The target is a pyridoxamine 5'-phosphate oxidase N-terminal domain-containing protein from a Chloroflexota bacterium: MRRRRPRSPRCAARPGCPPPWTRHANRDVRTNLTVDDLGNLLSLPLVGTLATYRKNGEVLLSPVWFEWADGGFNIVVGRNDVKAQHLHRDARASVAVYENEMPLRGLEMRGTARMFSEGLHELRQRIYHHYMGEGPKTPDEAEIGVRIEGTIRAWDFAD

The starting design is a 65-residue minibinder: MIKVKVHLLADDGQGWARALIIATDDDGREYATTAVLPTDVVAEGSLTEDQLRRLVPAFYRRIMA

A model of the two together, with the target as the first chain:
Amino acid sequence: MRRRRPRSPRCAARPGCPPPWTRHANRDVRTNLTVDDLGNLLSLPLVGTLATYRKNGEVLLSPVWFEWADGGFNIVVGRNDVKAQHLHRDARASVAVYENEMPLRGLEMRGTARMFSEGLHELRQRIYHHYMGEGPKTPDEAEIGVRIEGTIRAWDFAD
Amino acid sequence: MIKVKVHLLADDGQGWARALIIATDDDGREYATTAVLPTDVVAEGSLTEDQLRRLVPAFYRRIMA
């Protein structure tokens, strides 16, 4: 008797089956991880999401490039960007970084920002080499540095 | 060798832009995707193959498959 080849699991393809991503609900999500538990996540050239606050309290979300160093984020933003204006007025800032492939590692920092220009040339060189493989083509005066430190939450979907 | 052109689609006014990326391989095949990139990167109009691999790795893997 010939055995039929095993077919792929059909849970996600059948009516009534939960979507594949529900199999990773709270039981498969690990929380309270440390930065070390995330392996190389923060060394990947990922786009981070920065949250800043408008005067009326509403949140602005912005894409950012970043460097993780010394327990915090170093970020460069346009000197005249709306997010820079927000941070000059209100130093509260959150950053999220996550991947879209298994194990779906992620990190959120909820903290405060310090705006700076000292060392900005070197930071811009490090960030652009990391993301582009070469330095920026714009002058340093186009941007300002942001240092964010705060409380970390980290997770993944490991079994 | 992959040649990569980058075209501005929309500027968010916040230092980032939505861009059309067109890659052409040595056989003349064209591949396209969109991405969100810093405005100064889009303004350069092109990327090297290494930059494409860094910034849009899923697209790069699709081209190289």

The target's site includes a largely hydrophobic patch (Val47, Pro63, Val64, Trp65), a helix bearing Val82 and Lys83, and a helix and loop running from Tyr128 to Thr138. The binder lays Trp16 on the patch and Gln14 against Val82, while its first two helices meet the Tyr128 to Thr138 stretch and its Arg61 pairs with target Glu101. All structures and binding effects here, however reasonable they look, are computed rather than measured. Each mutant is made from, and compared with, the best design so far, called the template.

The first mutant is E44R, and predicted affinity rises sharply. Glu44, in the binder's first helix, formed a salt bridge with target Lys137. Arginine pairs with target Glu134 instead, and its long side chain lies against Met132 and Lys137. Since this loop offers partners of either charge, the advantage probably comes from arginine's reach and extra packing. This mutant becomes the template.

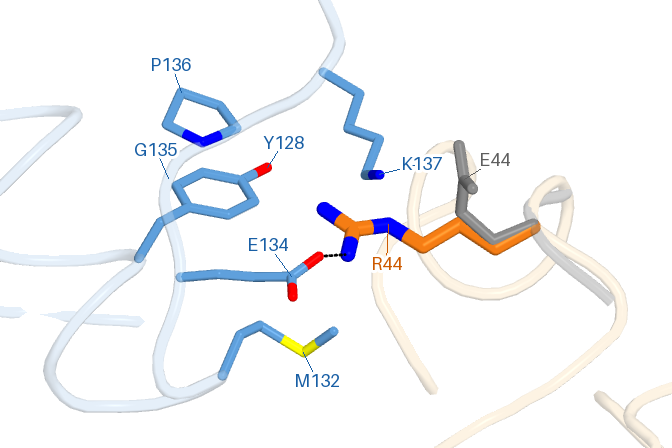
E44R, with the old side chain in gray, the new one in orange, and target residues including Met132, Glu134 and Lys137 in blue. Only one of the repeated predictions is pictured each time, with dashes for its possible hydrogen bonds; the text follows the consensus of the predictions, so the two can differ.

Q14E/D40E/L47V/R54K lowers predicted affinity. Binder Glu14 gains a salt bridge to target Lys83 but sits near the like-charged Asp81, and binder Glu40 reaches further along the target loop. In the binder's second helix, Lys54 loses arginine's hydrogen bond to the target's His130 backbone. New contacts evidently need not add up to a better design, though no single swap can be blamed.

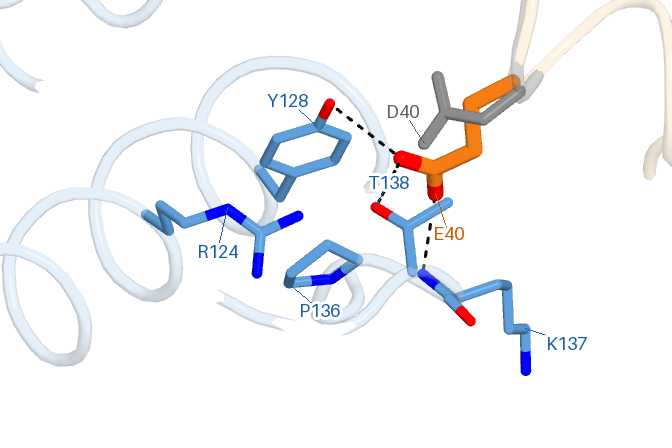
D40E beside target Tyr128, Lys137 and Thr138.

V36E/D40G/R44A/L47F brings a large predicted loss. None of the new residues keeps a lasting hold on the target. Glycine and alanine are too short to replace the binder's Asp40 hydrogen bond to target Tyr128 and its Arg44 salt bridge, so the first helix probably loses much of its grip.

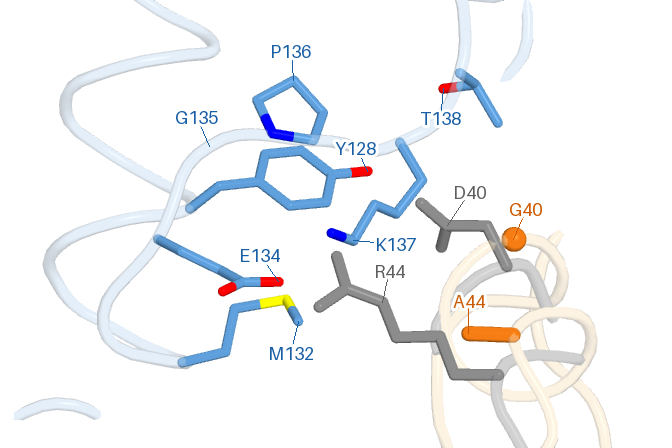
R44A and D40G near target Tyr128, Glu134 and Thr138.

R54F alone is predicted to weaken binding greatly. Binder Arg54 donated a hydrogen bond to the target's His130 backbone while resting on Met132. A phenyl ring cannot make that bond, which may be the problem, but the mutant cannot be placed reliably on the target, so its contacts are unknown.

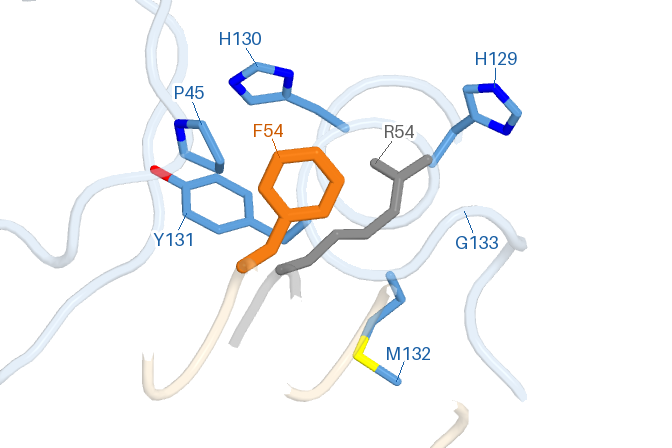
R54F with target His130, Tyr131 and Met132.

With V36N/R44G, predicted affinity is much lower. Binder Val36 only grazed target Pro63, and asparagine makes no stable contact there. Gly44 gives up both the Glu134 salt bridge and the packing around it. Glycine also tends to destabilize helices, making it the likelier cause.

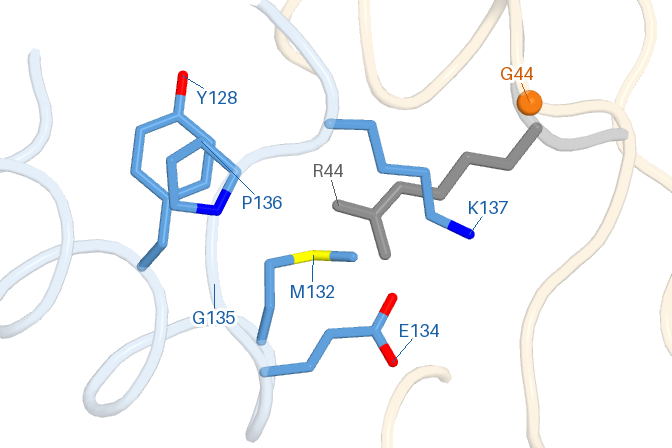
R44G beside target Met132, Glu134 and Lys137.

R61K leaves predicted affinity about the same. The salt bridge from the binder's third helix to target Glu101 dwindles to a glancing touch. Either that bridge contributes little or a nearby positive charge is enough. The template keeps Arg61.

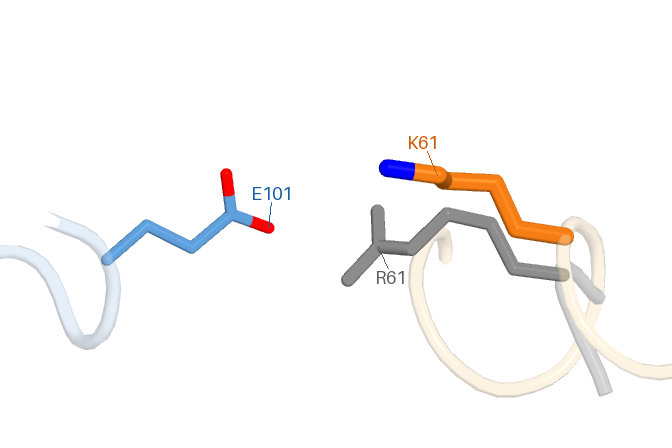
R61K opposite target Glu101.

For A10S/W16M/R44E/Q51N, predicted affinity falls steeply, and no dependable bound structure emerges. The swaps take the binder's Trp16 ring off the hydrophobic patch, undo E44R, and shorten Gln51, which hydrogen-bonded to the target's Met132 backbone. Any of these could contribute, whereas Ala10 had no regular contact to lose.

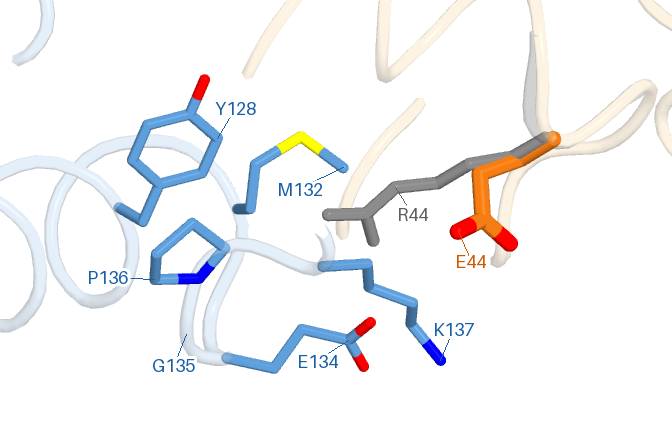
R44E, laid onto the template's pose, near target Glu134 and Lys137.

D40E, now on its own, gives a predicted loss. Binder Glu40 still lies against target Tyr128 and Thr138, but trades the hydrogen bond to Tyr128 for one to the Lys137 backbone. The charge is unchanged, which suggests that the shorter aspartate fits this spot better.

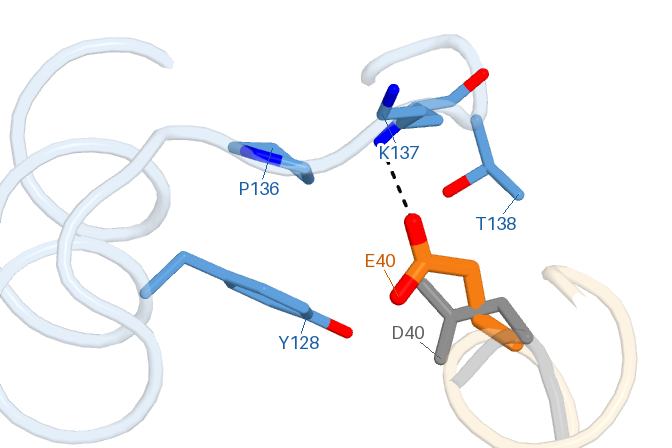
D40E among target Tyr128, Pro136, Lys137 and Thr138.

Predicted affinity is far lower for V36L/R54P/L55I/R61Y, whose position on the target is uncertain. Proline removes the binder's Arg54 hydrogen bond and may distort the second helix, where Leu55 nestled against target Trp65, Tyr131 and Met132. The effects of the individual swaps cannot be separated.

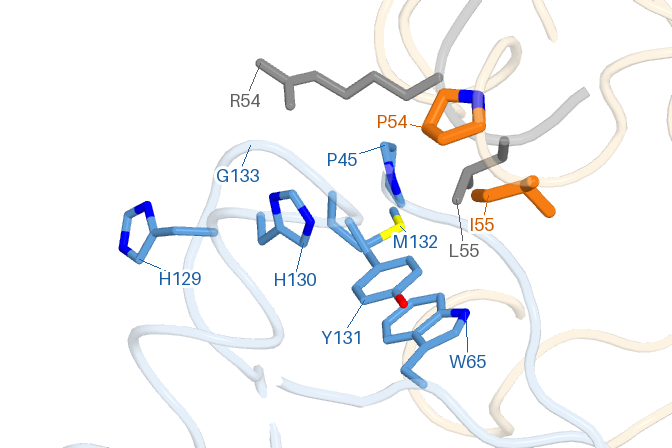
R54P and L55I with target Trp65, His130, Tyr131 and Met132.

V36W/L47W is predicted to weaken binding. Both binder positions lay at the fringe of the interface, and neither tryptophan settles onto the target. Meanwhile binder Asp40 shifts its hydrogen bonding from Tyr128 to the target loop, and binder Gln51 and Arg54 lose their bonds to the target backbone. The added bulk may be nudging the binder out of position.

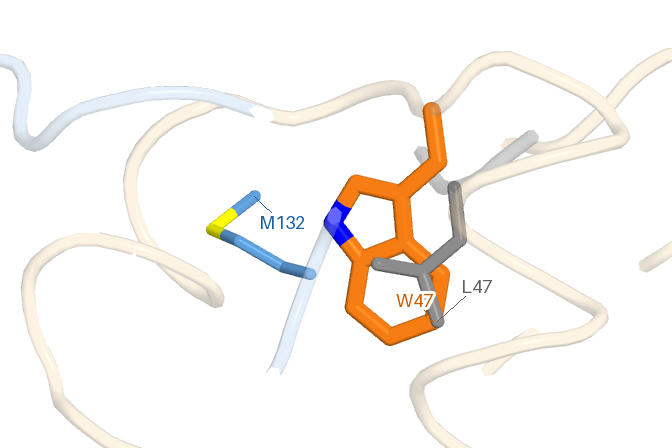
L47W near target Met132.

W16M/L55W produces a large predicted loss, with no trustworthy model of the complex. Binder Trp16 covered the hydrophobic patch and hydrogen-bonded to the target's Pro63 backbone. Methionine is hydrophobic too, but has neither the broad ring nor its hydrogen-bond donor. Tryptophan may also crowd the space that binder Leu55 filled.

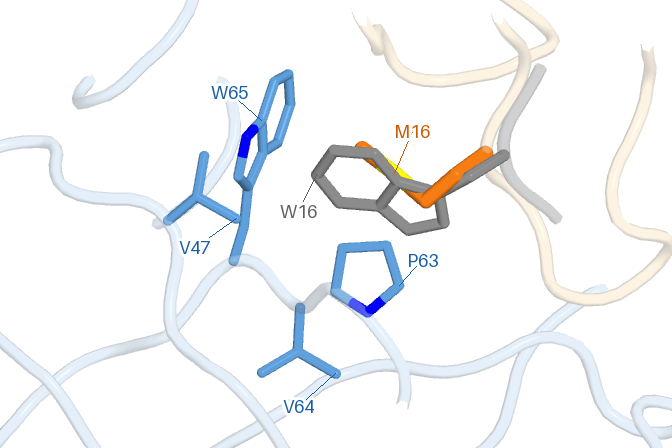
W16M, laid onto the template's pose, with target Val47, Pro63, Val64 and Trp65.

A17S/A32R/S46E/M64K raises predicted affinity. None of these binder positions engages the target consistently, before or after, so their contacts do not explain the result. All become more polar, which might affect the binder's own surface or fold. The four swaps enter the template together.

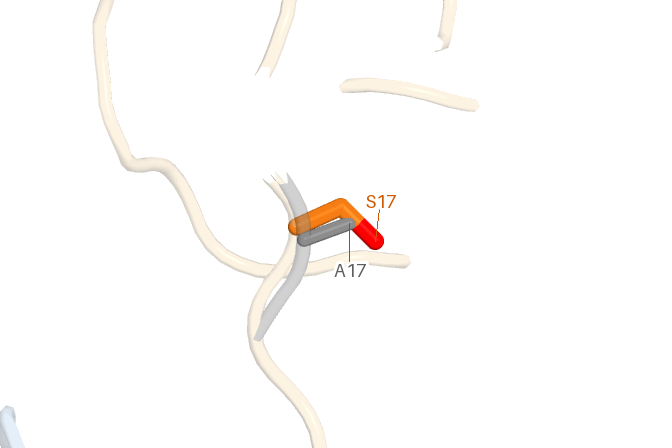
A17S, with no target residue close enough to draw.

With D40Y, predicted affinity falls. In this template, binder Asp40 hydrogen-bonds to target Tyr128 and Thr138. Tyrosine merely leans on Tyr128, and binder Val41 and Arg44 lose some packing as well. A small polar side chain again seems to suit this position better than a larger one.

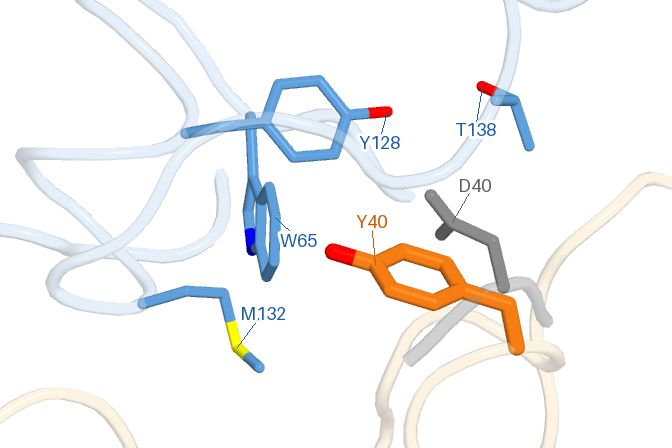
D40Y with target Trp65, Tyr128, Met132 and Thr138.

Q14S/G15K/V41A/L47V is predicted to weaken binding severely, and its bound arrangement is unresolved. Serine may be too short to copy binder Gln14's hydrogen bond to the target's Val82 backbone, and replacing Gly15 may strain the binder's loop. Alanine also offers less surface than Val41 did to target Trp65 and Met132.

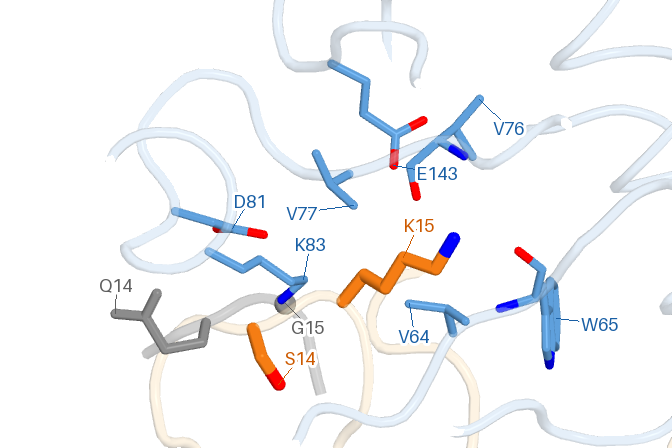
Q14S and G15K, laid onto the template's pose, near target Asp81 and Lys83.

D25T makes no appreciable difference to predicted affinity. This position in the binder's second strand has no persistent target contact with either side chain, which fits the neutral result. The template retains Asp25.

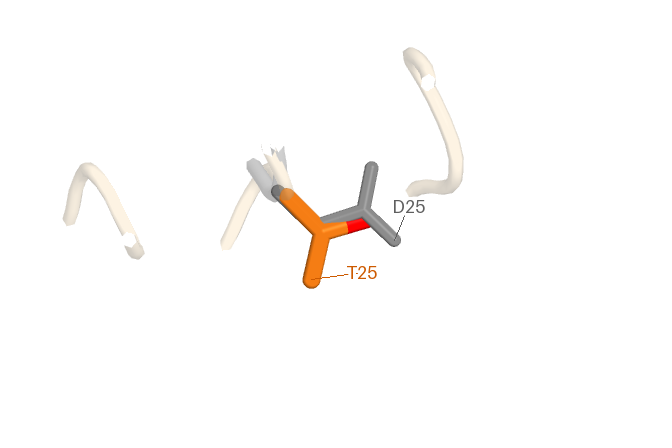
D25T, with no target residue near enough to show.

Predicted affinity drops a long way with D40V/R54T, which yields no reliable placement. Valine cannot form binder Asp40's side-chain hydrogen bonds, and threonine probably cannot reach the target's His130 backbone as Arg54 did. The first and second helices may thus each lose a polar anchor.

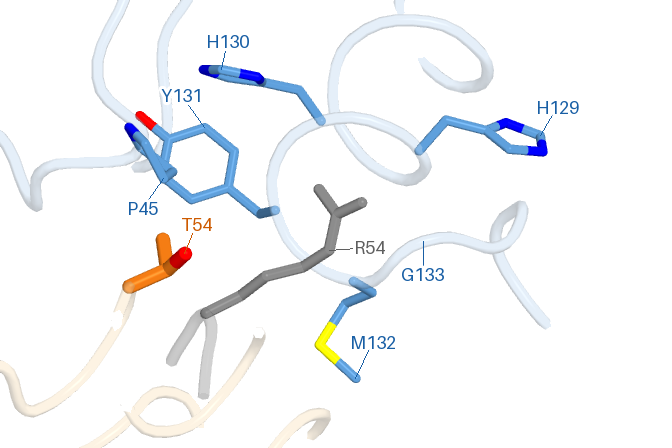
R54T with target His129, His130, Tyr131 and Met132.

W16Y/R44W gives much lower predicted affinity, and the complex is too uncertain to read new contacts from. Tyrosine keeps binder position 16 aromatic but changes the ring's size and the location of its donor. Tryptophan at position 44 cannot form the salt bridge to target Glu134. Either swap, or both, could be responsible.

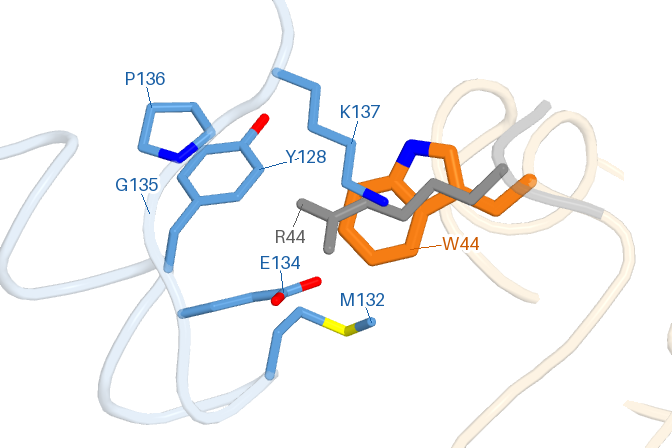
R44W beside target Met132, Glu134 and Lys137.

V36P/F59I brings a predicted gain. In the binder's third strand, Pro36 sits against target Val47 and Pro63, where the template's valine made no firm contact. Binder Ile59, like the phenylalanine before it, stays off the target. Binder Arg54 adds a hydrogen bond to the target's His129 backbone and packing with Tyr131 and Met132, while the first helix sheds some contacts, including Asp40's with target Tyr128. Fuller coverage of the hydrophobic patch is a plausible reason, but neither swap is tested alone. Both join the template.

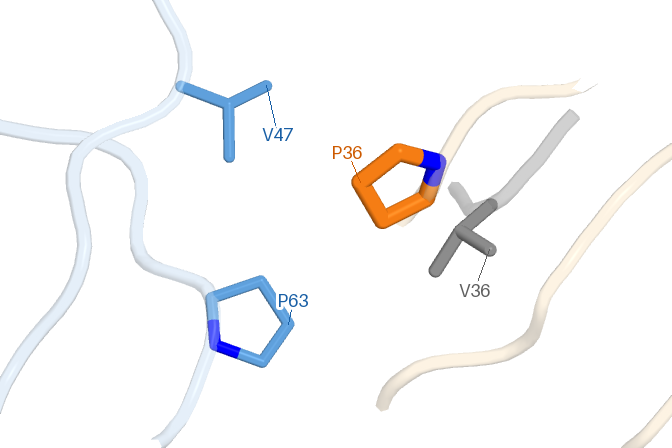
V36P with target Val47 and Pro63.

Q14H/W16L/P36V/R53E lowers predicted affinity greatly. Binder His14 loses glutamine's hold on target Val82, and binder Leu16 stays on the patch but gives up Val47 and the hydrogen bond to Pro63. These look like the costly swaps, since binder Val36 keeps proline's packing partners and position 53 remains outside the interface.

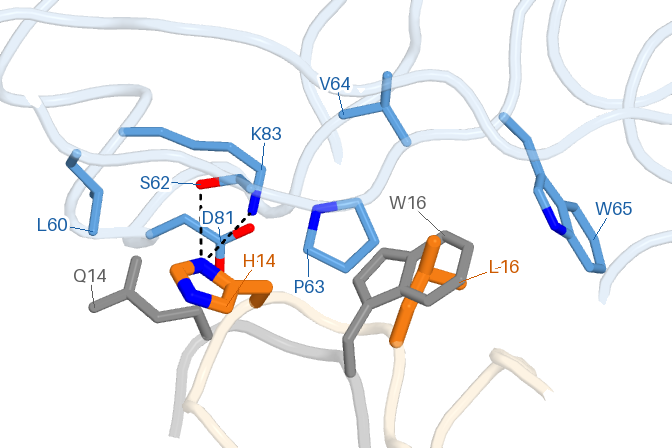
Q14H and W16L with target Leu60, Pro63, Trp65 and Lys83.

The best design overall carries A17S/A32R/V36P/E44R/S46E/F59I/M64K and has far higher predicted affinity than the start: MIKVKVHLLADDGQGWSRALIIATDDDGREYRTTAPLPTDVVARGELTEDQLRRLVPAIYRRIKA

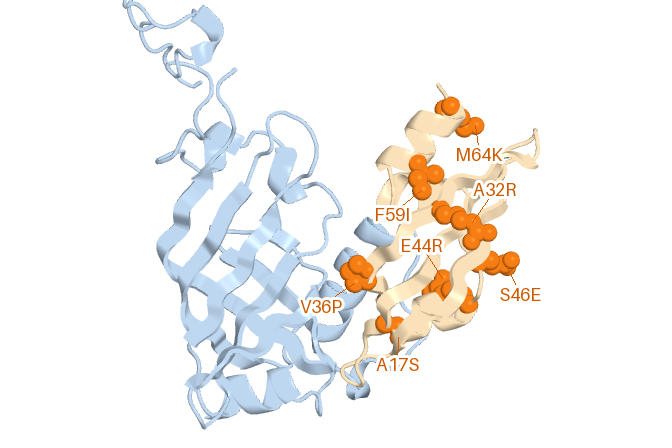
The final complex, with the target in pale blue, the binder in pale orange, and side chains that differ from the start as orange spheres.

For this target, the predictions favor a binder that covers the hydrophobic patch and hydrogen-bonds to exposed backbone. Single swaps give the clearest support for binder Arg44, which reaches target Glu134, for Arg54, which meets the target backbone at His129 and His130, and for a compact Asp40 over glutamate or tyrosine, although Asp40 ends up only resting on target Thr138. Combined swaps suggest keeping the binder's broad Trp16 ring on the patch with Pro36 nearby, glutamines at 14 and 51 to reach the target backbone, and the moderately sized hydrophobic Val41 and Leu55 against target Met132 and Tyr131. Binder position 61 accepts either arginine or lysine, and polar swaps away from the interface can help as a group. The predictions disfavor replacing Arg44 or Arg54, shrinking Trp16, and adding bulky rings at the fringe of the site.